# A minibinder against the loops of bacterial phosphoglycerate kinase

A phenylalanine on a loop of bacterial phosphoglycerate kinase lay at the centre of this site, its ring surrounded by side chains from the first and third helices of a 65-residue minibinder. All structures were computed rather than measured, as was every verdict on whether a mutation strengthened binding, weakened it or left it alone.

Target sequence: MPSGLSFGSFGTVINERKDILMGLDMYAFTTAEAVEADVDFTPKTATELAYWRKHPNLHGWMEQLYRAKGGEAECFNCVNVALTAEDIDRLEADIRADALPFTEGFFFGESDGSEVEDDLTFITNARAALADGKTVFYSSWW

Starting binder: QENLEFDPNMTPQELFDMAYEFYKRGDYDYVIQILDEMLRRLPGLPPDQRKVFFAAIMRIYFMIQ

Predicted starting complex, target first:
């Protein structure tokens, strides 16, 4: 029977569908709107700058930033945190030093080091957006 | 099975983290007890956080069937 799926990949497809339907989706966005808060703001418009799926060590780094900026959401999910140029510099240093905090949890998957190129691409693009006067922020849902 | 006892001062996030530790060990009866306790505590949370924890709790029940 010809199809896009073999018998062995039927089980794999089921696992991928659980991953697609449940799990950590991570975004960086830009907005041209004036944002006056460091955390928990909700812009009316945003442009996607980056996307990761199941990169929990980056998510953990972002949660530490959120808490350091006074974020008080009980669960770090569906809330926003802004990144300044200083934050981006520190994030790049931590990425290059392999110093993102080990992070785990339901739905999070694992960071395995393959993300570094995407992380550094985000750093480059985030700096450009900040230089263009836009706000850069992180958002997630899981 | 033994019944867990929950410190009233534990936060929902602390309960959620404890559930994850039992989940890693495969102790799903304990995971269920913690999720049940979290559901009992949800009305004490701000509405947006109630929705977030409720969704996560339901997904975990589904995941550990």
């Amino acid at each position: 029977m010809p199809s896009g799926l073999s018998f062995g990949s039927f089980g794999t497809v089921i696992n991928e569908r659980k991953d697609i339907l449940m799990g950590l989706d991570m975004y960086a966005f830009t907005t041209a709107e004036a944002v006056e808060a460091d955390v928990d703001f909700t812009p009316k418009t945003a442009t996607e700058l980056a996307y990761w799926r199941k990169h929990p060590n980056l998510h953990g780094w972002m949660e530490q930033l959120y808490r350091a900026k006074g974020g008080e959401a009980e669960c770090f999910n569906c809330v926003n945190v802004a990144l300044t140029a200083e934050d981006i510099d520190r994030l790049e240093a931590d990425i290059r030093a392999d110093a993102l905090p080990f992070t785990e949890g339901f739905f999070f998957g694992e960071s395995d080091g393959s993300e570094v190129e995407d992380d550094l691409t985000f750093i480059t693009n985030a700096r450009a957006a900040l230089a263009d006067g836009k706000t850069v922020f992180y958002s997630s849902w899981w | 099975q033994e019944n867990l006892e929950f410190d009233p001062n534990m936060t929902p996030q602390e309960l959620f983290d404890m559930a994850y530790e039992f989940y890693k060990r495969g102790d799903y009866d304990y995971v269920i007890q913690i999720l049940d306790e979290m559901l009992r505590r949800l009305p004490g949370l701000p509405p947006d956080q109630r929705k977030v924890f409720f969704a996560a709790i339901m997904r975990i029940y589904f995941m550990i069937q």

That ring, the target's Phe106, formed a hydrophobic patch with Phe107 and Trp142, while another target loop presented Glu74 and Cys75. Each mutant was made from and compared with the template, the best design up to that point, which was initially the starting binder.

## The Phe106 patch and the Glu74 loop

The first mutant changed the binder's tyrosine 23 to leucine and arginine 59 to aspartate. Tyr23, on helix 1, had rested against the target's Phe106. Arg59, on helix 3, had lain along the target's Met22 and Phe107 and hydrogen-bonded to the Trp142 backbone. The pair brought a predicted loss, and the binder could not be placed reliably. Both shorter side chains may have fallen short of their partners, but their effects could not be separated.

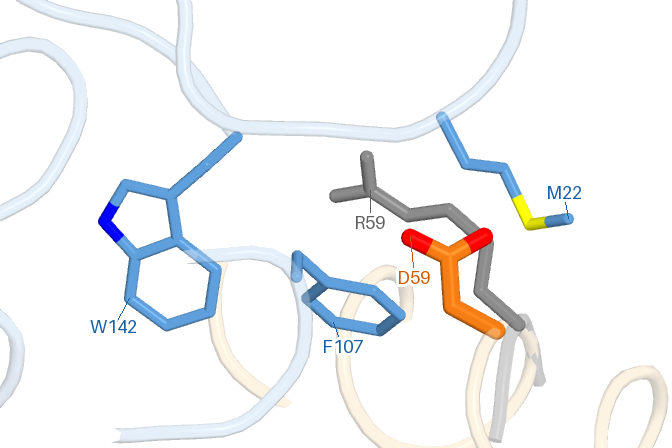
Arginine 59 to aspartate, overlaid on the template's pose, with the old side chain gray, the new one orange and the target's Met22, Phe107 and Trp142 blue. Each close-up shows one of several predicted models, with close polar atoms joined by dashes; only those that persist from model to model count as bonds in the text.

Tyrosine 20 to glutamate replaced a helix 1 ring that had covered the target's Glu104, Gly105 and Phe106. The mutant underperformed in silico and gave no trustworthy structure of the complex. Glutamate probably sacrificed a broad packing surface while bringing negative charge close to Glu104.

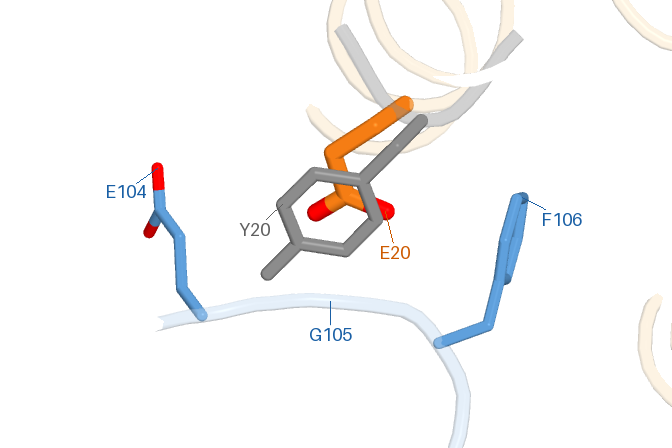
Tyrosine 20 to glutamate, overlaid on the template's pose beside the target's Glu104, Gly105 and Phe106.

On helix 3, glutamine 49 to lysine altered a residue that had touched the target's Ala73 and Glu74 and hydrogen-bonded to the backbone of Glu74 and Cys75. The modelled interface deteriorated, and its geometry became uncertain. An amide can both donate and accept hydrogen bonds, whereas lysine's amine only donates, which may have mattered more than any attraction to Glu74.

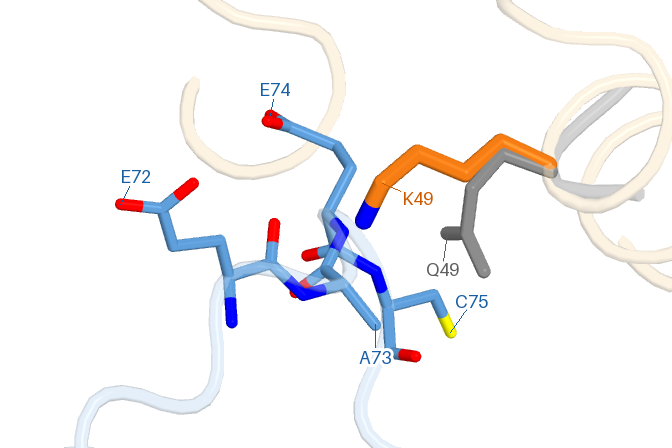
Glutamine 49 to lysine, superimposed on the template near the target's Glu72 through Cys75.

Tyrosine 23 to isoleucine changed only the binder ring beside the target's Phe106. A predicted loss followed, with no dependable placement. A short, branched aliphatic group probably could not reproduce the contact between two aromatic rings.

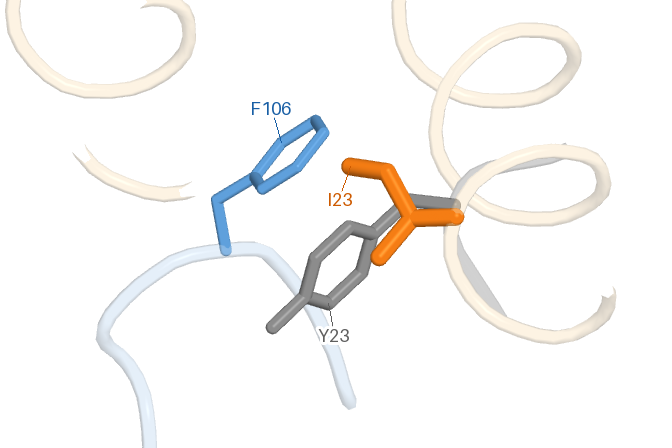
Tyrosine 23 to isoleucine, set on the template's pose next to the target's Phe106.

Tyrosine 23 to arginine came together with glutamine 49 to phenylalanine, affecting the binder's contacts with both the target's Phe106 and its Glu74 loop. This combination underperformed computationally, leaving the binding arrangement unresolved. Losing either the aromatic contact or the amide's hydrogen bonds could have been responsible.

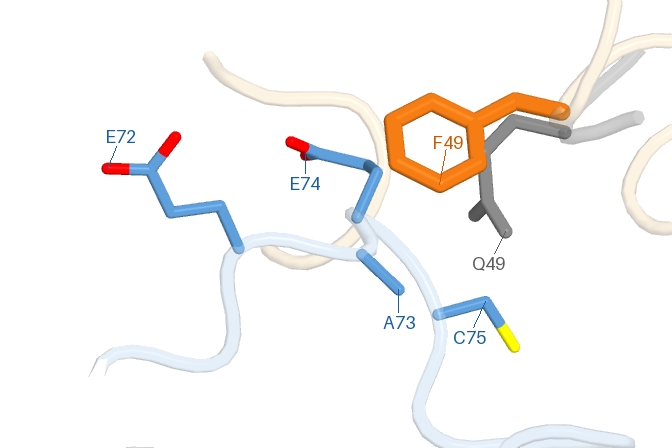
Glutamine 49 to phenylalanine, overlaid on the template near the target's Glu72 through Cys75.

Arginine 59 to tryptophan put an indole where the binder had met the target's Met22, Phe107 and Trp142 backbone. The result was a predicted loss, without a reliable model of the new contacts. Although tryptophan suits hydrophobic neighbours, it presumably lacked arginine's combination of a flexible stem and a far-reaching polar tip.

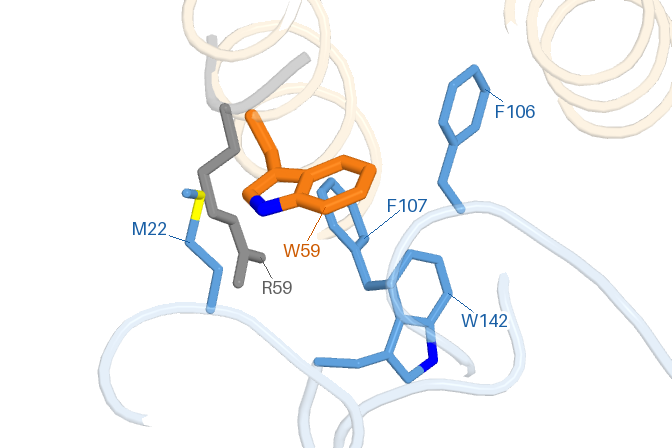
Arginine 59 to tryptophan, superimposed on the template among the target's Met22, Phe106, Phe107 and Trp142.

Alanine 19 to serine and tyrosine 20 to arginine altered adjacent binder residues that had both touched the target's Phe106, with Tyr20 also covering Glu104 and Gly105. The modelled interface deteriorated, and no convincing arrangement emerged. Any attraction between arginine and Glu104 apparently failed to repay a more polar surface against Phe106, though neither mutation was tested alone.

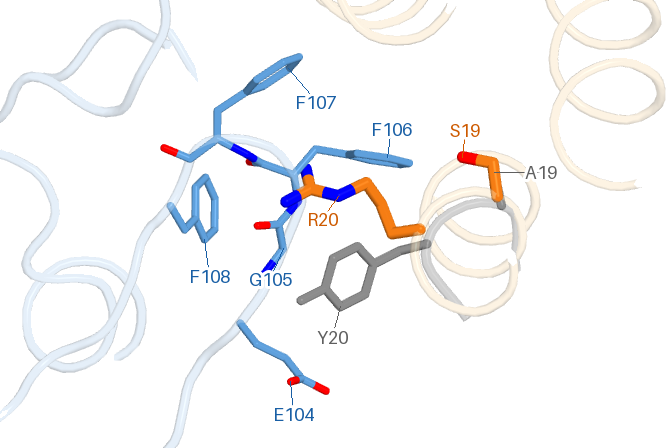
Tyrosine 20 to arginine and alanine 19 to serine, overlaid on the template along the target's Glu104 through Phe108.

## Between Phe106 and the tryptophans

With the starting binder still the template, phenylalanine 16 to leucine was paired with alanine 55 to arginine. Phe16, on helix 1, had contacted the target's Phe106 and Trp142, while Ala55, on helix 3, had no consistent partner. The predicted gain was large, and this mutant became the template. Leu16 kept both contacts, and Arg55 lay against the target's Trp141 and hydrogen-bonded to the Trp142 backbone. The binder's Thr11 also gained packing against the target's Glu74. Arginine's longer reach offered a plausible explanation, but a better fit of leucine could also have contributed.

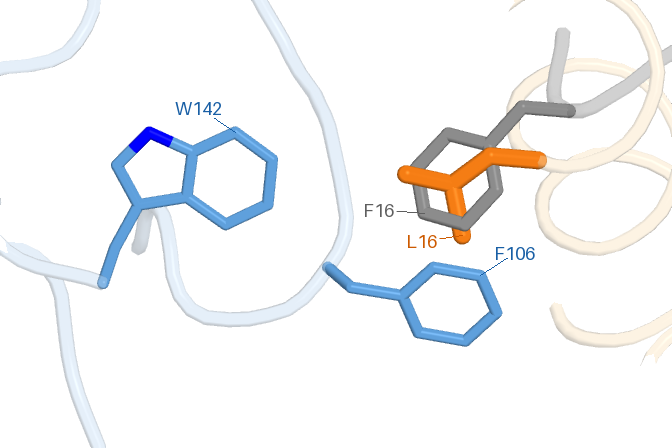
Phenylalanine 16 to leucine, with the target's Phe106 and Trp142.

Alanine 19 to glutamate enlarged a binder methyl group that had sat against the target's Phe106. The modelled interface deteriorated sharply, and the binder's position was left in doubt. There was probably little room beside the ring, and little to compensate a buried charge.

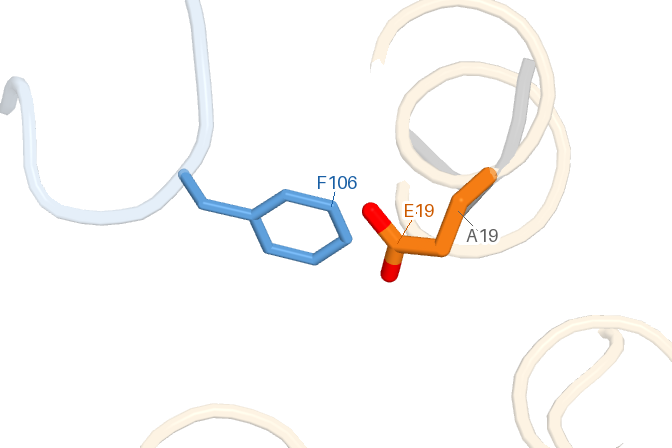
Alanine 19 to glutamate, set on the template's pose beside the target's Phe106.

## The Glu74 loop and the edge of Phe106

Glutamine 49 to lysine was also made in this template, replacing the binder amide that bonded to the backbone of the target's Glu74 and Cys75. Here the predicted loss was large, with no secure placement. The repeat suggested that a positive charge was a poor substitute for those hydrogen bonds in either background.

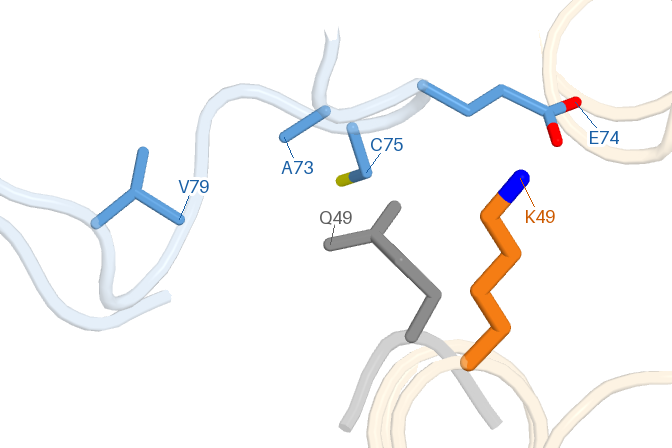
Glutamine 49 to lysine, with the target's Ala73, Glu74, Cys75 and Val79.

Glutamine 49 to asparagine kept the amide that had engaged this target loop but shortened its tether by one methylene. The mutant underperformed in silico. Asn49 only grazed the target's Glu74. Elsewhere the binder's Leu16 lost contact with the target's Trp142, while its Lys24 gained packing on the target's Glu104. Position 49 appeared to need glutamine's length as well as its chemistry.

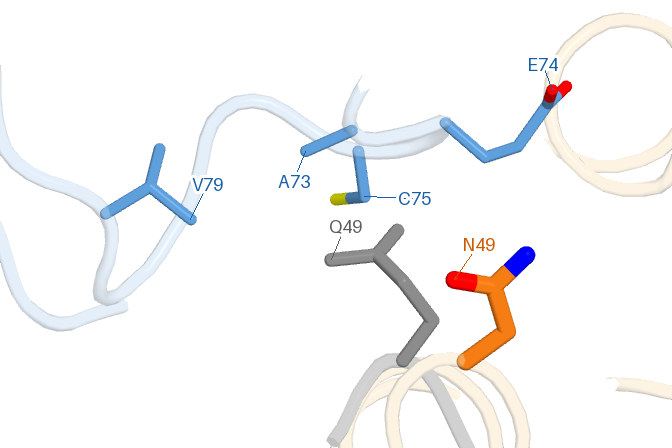
Glutamine 49 to asparagine, beside the target's Ala73, Glu74, Cys75 and Val79.

Tyrosine 23 to isoleucine, now alongside Leu16 and Arg55, again replaced a binder ring that had leaned on the target's Phe106. A large predicted loss resulted, and the complex could not be modelled with confidence. The contacts added on helix 3 had seemingly not made this ring dispensable.

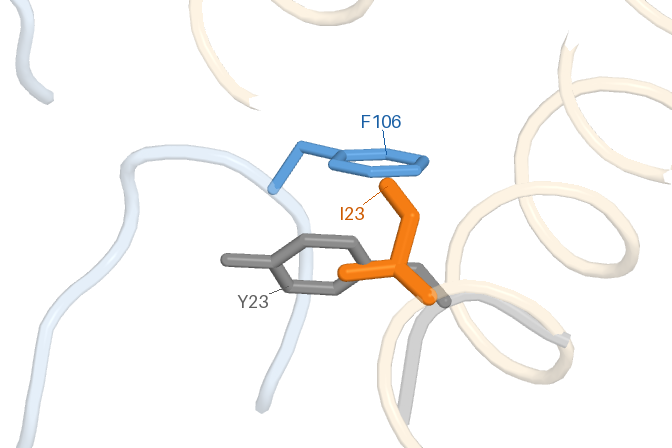
Tyrosine 23 to isoleucine, overlaid on the template's pose at the target's Phe106.

At the start of helix 1, proline 12 to asparagine changed a residue that had pressed against the target's Glu74. The modelled interface improved, and the mutation was carried forward. Asn12 hydrogen-bonded to Glu74 through its backbone. Proline lacks a backbone NH, so the benefit probably came from freeing a donor at the helix's amino end, a natural seat for a carboxylate, more than from the asparagine side chain.

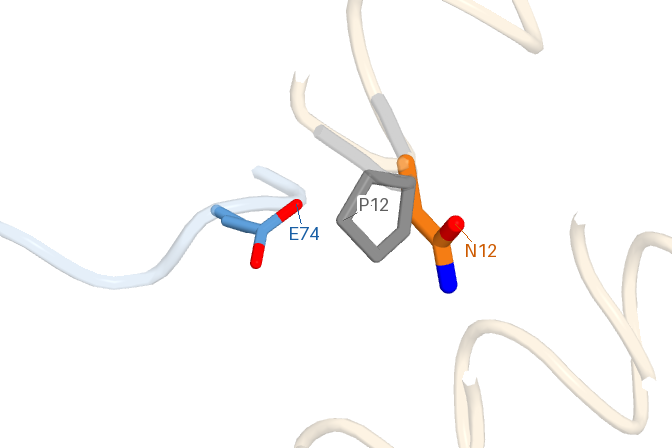
Proline 12 to asparagine, with the target's Glu74.

## Along helix 3

Valine 52 to methionine lengthened a binder side chain that had nestled against the target's Cys75, Asn77 and Cys78. It underperformed by a wide margin in silico. Met52 still touched Asn77 and Cys78 but lost Cys75, suggesting that compact valine matched this loop better than a long, flexible chain.

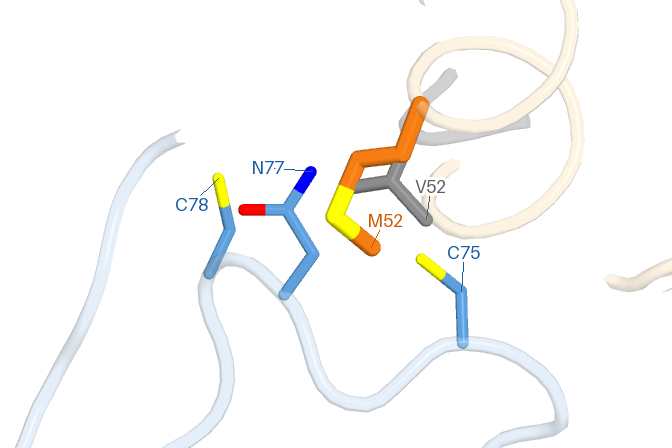
Valine 52 to methionine, with the target's Cys75, Asn77 and Cys78.

Alanine 56 to isoleucine added bulk where the binder had only brushed the target's Phe107. This mutant far outperformed the template in silico and replaced it. Ile56 packed against the target's Trp142, and new hydrogen bonds joined the binder's Arg55 to the target's Asn77 and the binder's Gln65 backbone to the target's Lys18. Isoleucine probably filled a gap and settled the helix against the target.

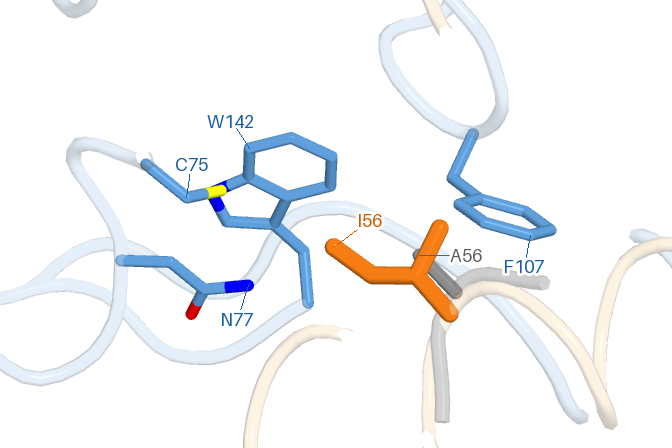
Alanine 56 to isoleucine, among the target's Cys75, Asn77, Phe107 and Trp142.

Phenylalanine 53 to valine was combined with isoleucine 56 to leucine. The binder's Phe53 had covered the target's Glu74 and Cys75, and its Ile56 had met Trp142. The modelled interface deteriorated markedly. Val53 scarcely reached Cys75, although Leu56 touched both Phe107 and Trp142 of the target. Binder contacts with Glu74 were rearranged: Thr11 let go, Asn12 and Leu45 packed against it, and the backbone hydrogen bond from Gln13 shifted to the glutamate's main chain. Removing the ring may have unsettled this loop, but the leucine's share remained unknown.

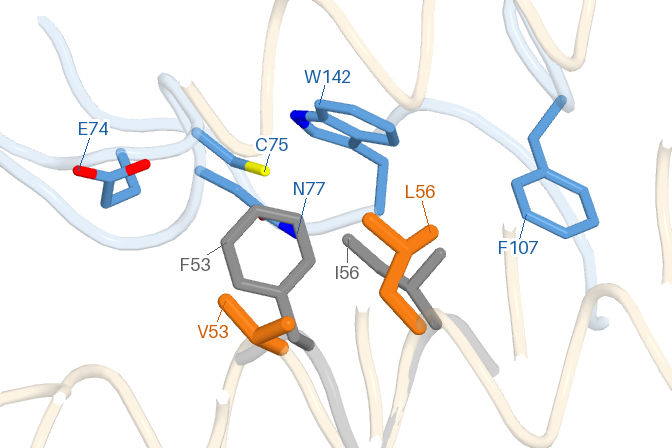
Isoleucine 56 to leucine and phenylalanine 53 to valine, with the target's Glu74, Cys75, Asn77, Phe107 and Trp142.

Leucine 45 to arginine accompanied methionine 63 to tyrosine. Leu45, in a binder loop, had made only glancing contact with the target's Glu74. Met63, on helix 3, had touched the target's Met22, Phe106 and Phe107 and bonded through its backbone to Lys18. The outcome was a predicted loss. Arg45 formed a salt bridge with Glu74, and Tyr63 added packing on Lys18 and a hydrogen bond to the target's Asp19, giving up only Phe106. The binder's Arg59 also bonded to the backbone of the target's Leu21. These contacts did not readily explain the result, though exposed polar bonds may have been worth less than the packing on Phe106.

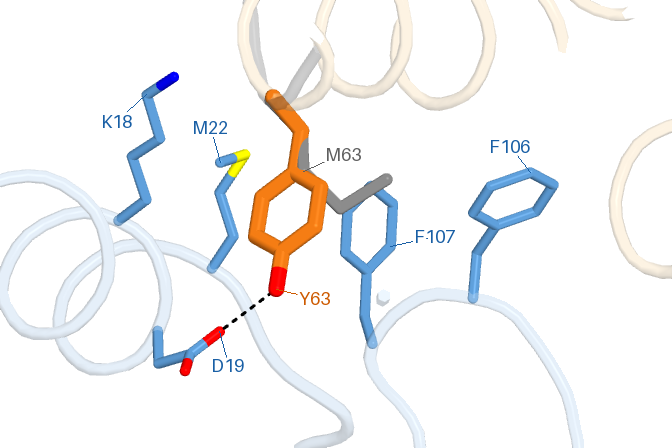
Methionine 63 to tyrosine, with the target's Lys18, Asp19, Met22, Phe106 and Phe107.

## The interface as a whole

The best design overall: QENLEFDPNMTNQELLDMAYEFYKRGDYDYVIQILDEMLRRLPGLPPDQRKVFFRIIMRIYFMIQ

It carried proline 12 to asparagine, phenylalanine 16 to leucine, alanine 55 to arginine and alanine 56 to isoleucine. It far outperformed the starting binder in silico, and its interface was predicted with confidence.

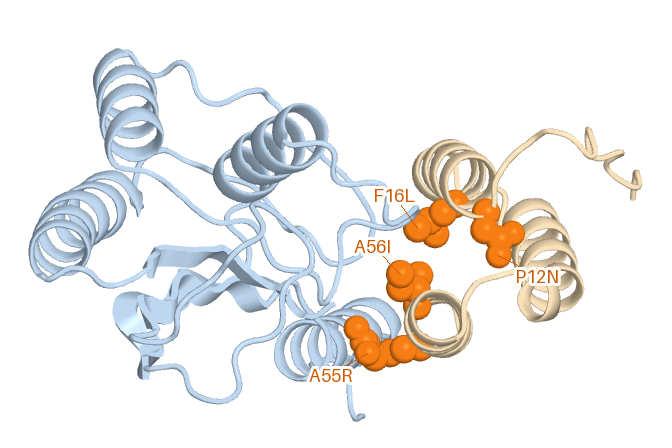
The whole final complex, with the target pale blue, the binder pale orange and the side chains that differ from the start as orange spheres.

The predictions favored a close hydrophobic fit around the target's Phe106, Phe107 and Trp142. On the binder, this meant tyrosines at 20 and 23, a small alanine at 19 and the bulk of isoleucine at 56, supported by Leu16, Ile60 and Met63. Arginines at 55 and 59 supplied long stems for packing at the edges, although Arg55 was only judged together with Leu16.

At the target's Glu74 loop, the predictions favored a binder with a free backbone NH at 12, a full-length glutamine at 49, a compact valine at 52 and probably an aromatic ring at 53. They disfavored glutamate at 19 or 20, isoleucine in place of the ring at 23, lysine or a shorter amide at 49, methionine at 52 and tryptophan at 59. Extra polar contacts brought no predicted gain in the mutant that also gave up packing on the target's Phe106.